The target is large ribosomal subunit protein bL17 from Lawsonia intracellularis.

Target sequence: MRHKNSGKKLNRTPSHRKALFRNMANELIKHGKICTTETKAKELRRIVEPLITLALRNDLHSRRLAFQSMGDHQLVKHLFNNVAPAFVNVPGGYTRITRLALRRKGDCAPMAMIEFTCQKIDEKSI

Starting nanobody, numbered sequentially along the chain: QVQLQESGGGLVQAGGSLRLSCAVSGSDLDYVLVGWYRQAPGKQREFVASINAGGNTYYRDSVKGRFTISRDNAKNTVYLQMNSLKPEDTAVYYCNARMTPRGNPYALHAYWGQGTQVTVSS

The two are predicted to dock like this:
Amino acid sequence: MRHKNSGKKLNRTPSHRKALFRNMANELIKHGKICTTETKAKELRRIVEPLITLALRNDLHSRRLAFQSMGDHQLVKHLFNNVAPAFVNVPGGYTRITRLALRRKGDCAPMAMIEFTCQKIDEKSI
Amino acid sequence: QVQLQESGGGLVQAGGSLRLSCAVSGSDLDYVLVGWYRQAPGKQREFVASINAGGNTYYRDSVKGRFTISRDNAKNTVYLQMNSLKPEDTAVYYCNARMTPRGNPYALHAYWGQGTQVTVSS
Repeated sequence: MRHKNSGKKLNRTPSHRKALFRNMANELIKHGKICTTETKAKELRRIVEPLITLALRNDLHSRRLAFQSMGDHQLVKHLFNNVAPAFVNVPGGYTRITRLALRRKGDCAPMAMIEFTCQKIDEKSI
Repeated sequence: QVQLQESGGGLVQAGGSLRLSCAVSGSDLDYVLVGWYRQAPGKQREFVASINAGGNTYYRDSVKGRFTISRDNAKNTVYLQMNSLKPEDTAVYYCNARMTPRGNPYALHAYWGQGTQVTVSS
């Protein structure tokens, strides 16, 4: 009888979905952009932008909440020290989703790139 | 209803000092980042300085070393100490607060003050 390896399309348990999006958020924070399906990119934005807000606050409670979500001390440090400062003078919209012409083989899912809109504190402020 | 009360603007001679205040009131919100922007006549509004809830400070390069942003959490007030003022610093200074509801760090809101005039004469 099949068990935990049954069906690659059975990635819908709350625990598996949470781990998938945690890993994707960590990859985005680490690399500044990733490619995925458009549906996943939209959901990933809802997870990552609050992490940027926490890092902009940069108090002890915010660091604890970020670690609970990310599970990786060095990536939390990277988020707080290197990623979030680029958004200090940006009123909102920390990520951008761009549709790609490329489609995933198999199911032809629409692909997109999600990326941070800023990379450093920019002296050209609004 | 959130209110930002700015004060401390005025006329000062070059080389002088002013201290701007931004008092934030009337809310069940946690601030994320509070700061100052300025706009001179005929120019775009520009970032000056900000301070976050964790106490980190950020400055426009042209004001580093001359301006100091700080806060008083008991009074829920953010200050901008402006020293060695130059005529180029003449502008309307606006307070901006980016805040979230208490217990919900995901719902970021931004609020602006009405502005306070700073005029630096030669």

All structures and binding effects described here are computed, not measured.

What do L33I and G54L do to the starting design? The binder's Leu33, in CDR1, rests against target Val88, and its Gly54, in CDR2, shares a backbone hydrogen bond with target Arg57.

Result: The predicted effect is negative. No reliable pose emerges, and the starting nanobody remains the working design. A leucine may crowd the close backbone approach that glycine allows.

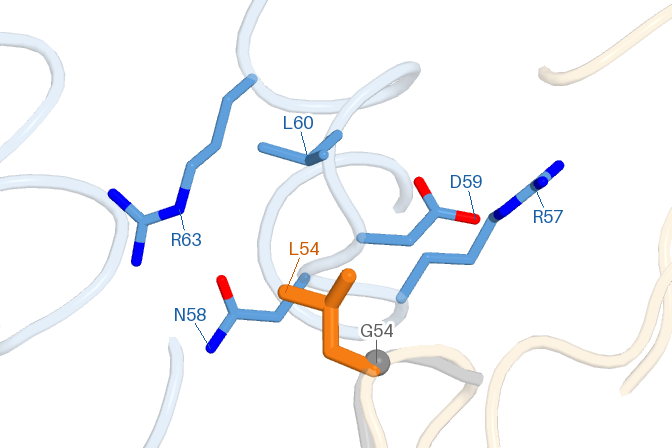
G54L overlaid on the earlier pose near target Arg57 and Asn58, with the old side chain gray, the new one orange and target residues blue. These views use one predicted model apiece and draw its polar contacts as dashes; the text counts only contacts that most of the models share.

How do S50L and N52T fare in CDR2? Ser50 grazes target Val88, while Asn52 hydrogen-bonds to the backbone of target Leu56 and lies against Arg57.

Result: The pair is predicted to be highly damaging and is dropped. The binding mode becomes uncertain, perhaps because threonine cannot reproduce asparagine's hydrogen bond or leucine lacks room.

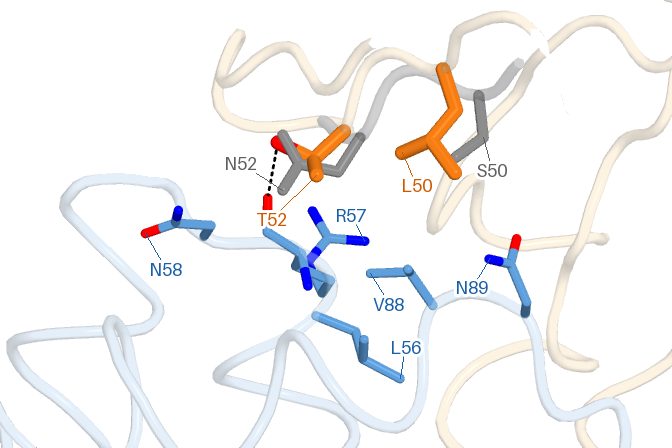
N52T and S50L beside target Leu56, Arg57 and Val88.

What happens with A107E and L108E in CDR3? Ala107 has no lasting target contact, and Leu108 leans on target Thr53.

Result: The modelled interaction gets stronger, and both substitutions enter the working design. Glu108 still rests on target Thr53 and now hydrogen-bonds to it and Tyr94. A carboxylate suits these two hydroxyls, making Glu108 the likelier contributor, since Glu107 finds no stable partner.

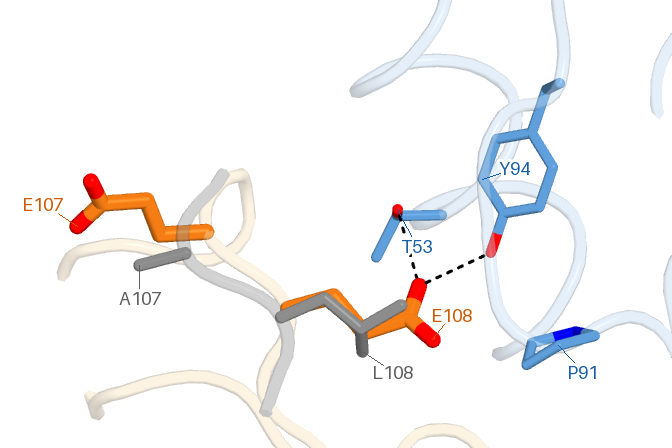
L108E and A107E with target Thr53, Pro91 and Tyr94.

What if two tyrosines change, through Y58H and Y106R? Tyr58 in CDR2 covers target Val88, and Tyr106 in CDR3 covers target Pro50 and Leu54.

Result: This is expected to hurt badly, so the working design stands. The complex cannot be placed with confidence. Making two contacts with nonpolar patches more polar at once may be too costly.

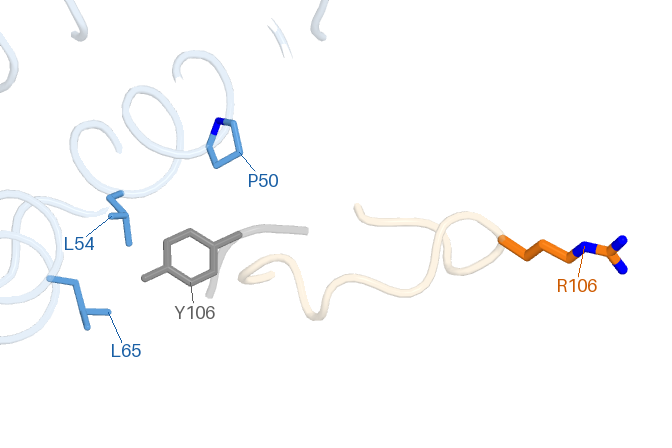
Y106R overlaid on the earlier pose by target Pro50, Leu54 and Leu65.

What follows from N52R with T100S? Asn52 bonds to the backbone of target Leu56, while Thr100 in CDR3 only brushes target Thr53 and Arg57.

Result: The design is predicted to be strongly deleterious and is set aside. With no dependable pose, the cause is unclear, though arginine needs far more space than asparagine.

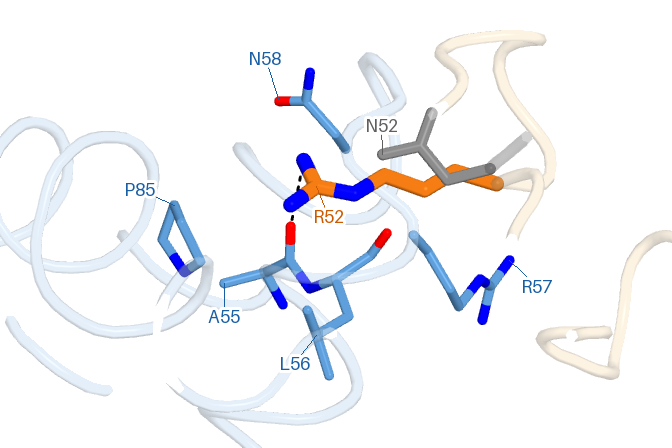
N52R near target Ala55, Leu56, Arg57 and Asn58.

How does the binder respond to G54Q and P105I? Gly54 pairs with the backbone of target Arg57, and Pro105 in CDR3 sits against target Leu54 and Leu65.

Result: The modelled interaction gets weaker, and neither is kept. Gln54 touches target Asp59 but lacks the backbone bond, and binder Ala53 leaves target Arg57. Ile105 retains only target Leu54. Both loops probably fit less closely.

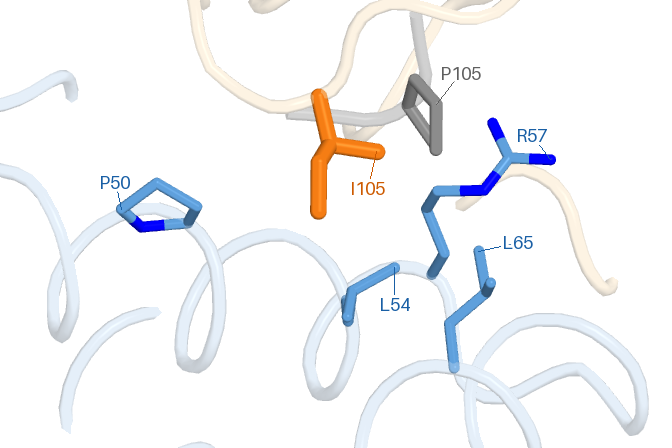
P105I with target Pro50, Leu54 and Leu65.

What about the charged substitutions Y31D and G54K? Tyr31 in CDR1 just reaches target Arg57, the residue whose backbone Gly54 holds.

Result: The predicted effect is strongly negative, leaving the working design unchanged. Asp31 gains nothing, and Lys54 trades the Arg57 bond for contacts with target Asn58 and Asp59. The binder shifts, picking up target Val90 and Pro91, while its Val32 loses target Thr53, Leu56 and Arg57. The new contacts apparently cannot compensate.

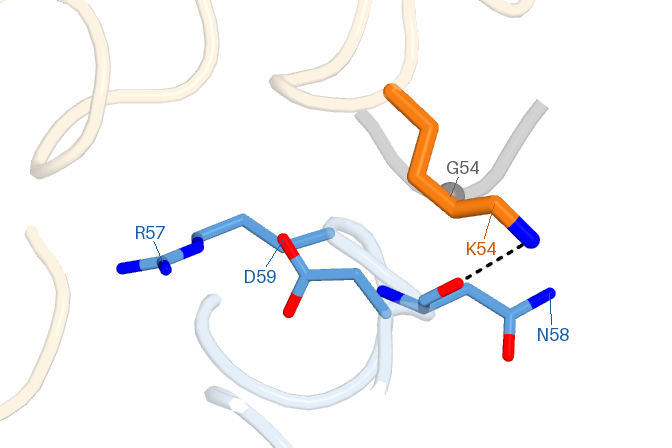
G54K beside target Arg57, Asn58 and Asp59.

What do the hydrophobic substitutions Y31I, E107L and E108L bring? Tyr31 skims target Arg57, Glu107 has no regular partner, and Glu108 hydrogen-bonds to target Thr53 and Tyr94.

Result: They are expected to hurt and are not adopted. Ile31 gains a backbone bond to target Arg57, but binder Val32 loses target Thr53. Leu108 touches target Thr53 and Tyr94 without bonding to either, which supports a role for glutamate's hydrogen bonds without isolating it.

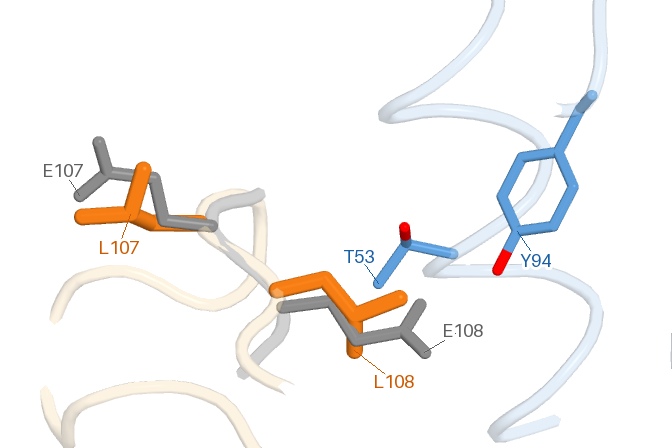
E108L and E107L with target Thr53 and Tyr94.

What comes of S50I and T100Q? Both original residues make only faint contact, Ser50 with target Val88 and Thr100 with target Thr53 and Arg57.

Result: The combination is predicted to be very damaging and is discarded. No trustworthy pose is found. Light contact need not mean spare room, and either larger side chain may obstruct the fit.

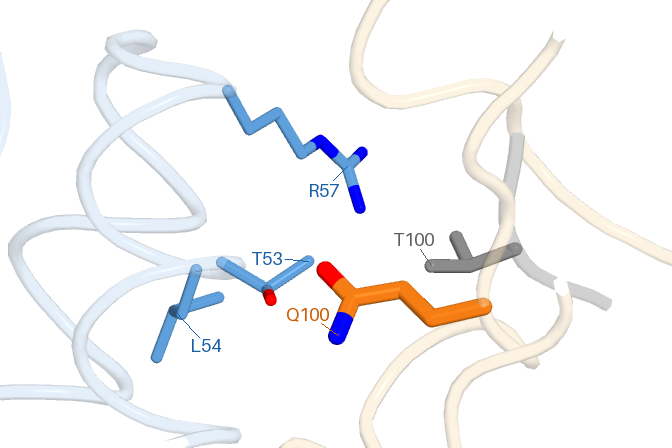
T100Q near target Thr53, Leu54 and Arg57.

How do L33I, A53R and G54R act together? Leu33 lies against target Leu56 and Val88, Ala53 in CDR2 touches target Arg57, and Gly54 bonds to its backbone.

Result: The modelled interaction gets much weaker, and the working design stays. The pose is unresolved. Two bulky positive side chains next to target Arg57 plausibly cause crowding and repulsion, though Ile33 may contribute.

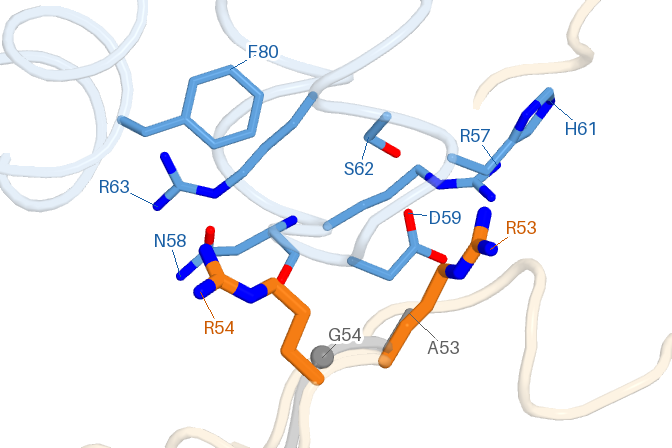
G54R and A53R overlaid on the earlier pose near target Arg57, Asn58 and Arg63.

What is the effect of Y31P with A110H? Tyr31 hardly meets target Arg57, and Ala110 in CDR3 makes no consistent contact.

Result: The pair is predicted to be beneficial and joins the working design. Pro31 forms a backbone bond to target Arg57, while His110 rests on target Pro91 and hydrogen-bonds to its backbone. Binder Tyr37 also reaches Pro91, and Glu108 settles against target Tyr94. Proline may steady CDR1 while histidine extends the interface, but their shares cannot be separated.

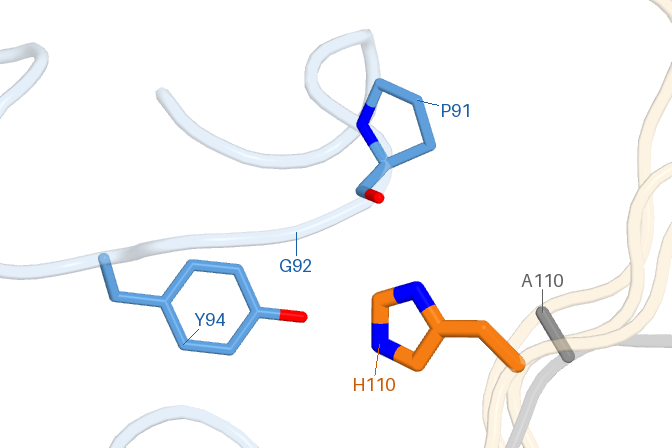
A110H with target Pro91, Gly92 and Tyr94.

What happens when N52R accompanies Y106R? Asn52 contacts target Leu56 and Arg57, while Tyr106 spans target Pro50, Leu54 and Leu65.

Result: The predicted effect is negative, and the pair is not retained. Arg52 bonds to the backbones of target Ala55 and Leu56, and binder Ser50 to that of target Val88. However, Arg106 only grazes the target, binder Val32 loses target Leu56, and binder Arg98 loses its bond to Val88. These losses seem to outweigh the gains.

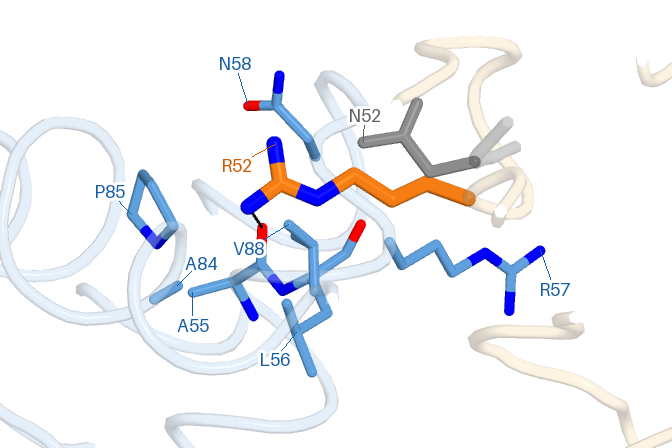
N52R with target Ala55, Leu56, Asn58 and Val88.

How do N52R and T100S behave in the present working design? Asn52 still bonds to target Leu56, and Thr100 lightly touches target Thr53 and Arg57.

Result: They are expected to hurt greatly and are left out. Arg52 bonds to the backbones of target Ala55, Leu56 and Phe80, and Ser100 to target Arg57, while binder Val32 loses target Thr53. The contacts do not explain so large a drop.

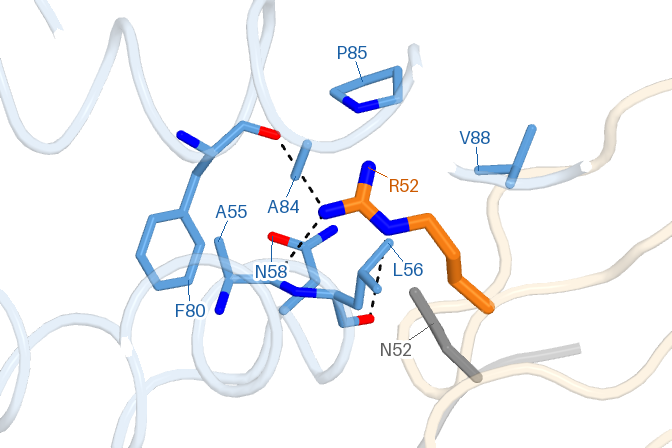
N52R among target Ala55, Leu56 and Phe80.

What if a negative charge moves, through D30N and N52D? Asp30 in CDR1, initially salt-bridged to target Arg57, now only brushes it, and Asn52 donates a hydrogen bond to the backbone of target Leu56.

Result: This is predicted to be severely deleterious, so neither is carried forward. Asn30 remains peripheral. Asp52 bonds to target Asn58, which binder Asn56 releases, and binder Ala53 gains a backbone bond to target Arg57. Aspartate cannot donate to the Leu56 carbonyl, a likely part of the cost.

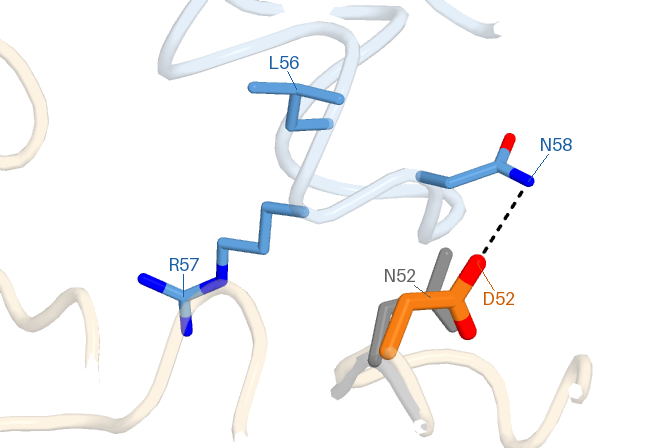
N52D beside target Leu56, Arg57 and Asn58.

What do N52R, A53G and Y106R do in combination? Asn52 bonds to target Leu56, Ala53 rests on target Arg57, and Tyr106 covers target Pro50, Leu54 and Leu65.

Result: The trio is predicted to be advantageous and becomes part of the working design. Arg52 bonds to the backbones of target Ala55 and Leu56 and lies along Leu56, Asn58 and Val88. Arg106 rests on target Pro50 and bonds to the Arg46 backbone. Binder Tyr37 and Ser50 gain bonds to target Val90 and Val88, respectively, though Arg98 loses its Val88 bond and His110 its packing on target Pro91. Only A53G distinguishes this from the earlier two-arginine design. Gly53 itself scarcely touches the target, so it probably gives CDR2 the room or flexibility to seat Arg52.

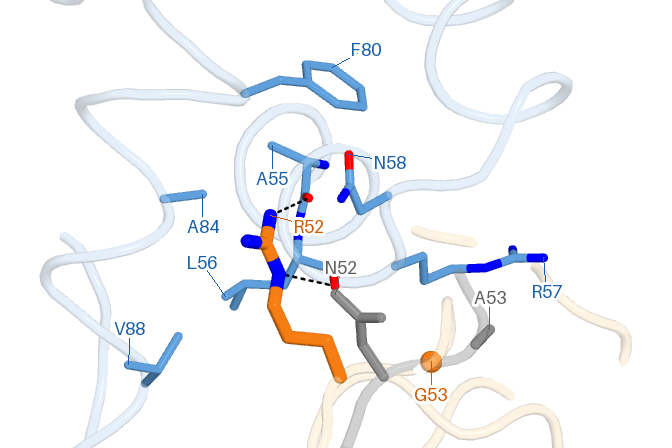
N52R and A53G with target Ala55, Leu56, Arg57 and Val88.

The best design carries Y31P, N52R, A53G, Y106R, A107E, L108E and A110H, and is predicted to bind far better than the start, with a confidently modelled interface.

Final sequence: QVQLQESGGGLVQAGGSLRLSCAVSGSDLDPVLVGWYRQAPGKQREFVASIRGGGNTYYRDSVKGRFTISRDNAKNTVYLQMNSLKPEDTAVYYCNARMTPRGNPREEHHYWGQGTQVTVSS

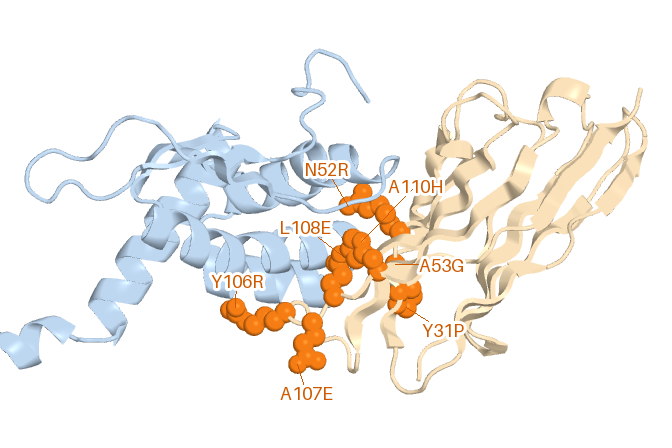
The whole final complex, with the target pale blue, the binder pale orange and side chains that differ from the start as orange spheres.

The predictions favor a binder that combines nonpolar packing with hydrogen bonds to this target's exposed backbone. Binder Val32 and Pro105 cover the helical face around target Thr53, while Leu33, Tyr37, Phe47, Tyr58 and Trp112 cover the stretch from target Val88 to Pro91. Binder Ser50 and Arg98 supply donors to that stretch's backbone, and Glu108 accepts bonds from target Thr53 and Tyr94. Binder position 52 suits a donor that reaches the target Leu56 backbone: asparagine, or arginine in the company of Gly53 and Arg106. Binder Gly54 keeps the backbone pairing with target Arg57.

The predictions disfavor replacing the binder's Gly54, putting bulky hydrophobic residues at 50, using threonine or aspartate at 52, and placing arginine at 52 or 106 without Gly53. Each was tried only alongside other substitutions, so these cautions are inferences.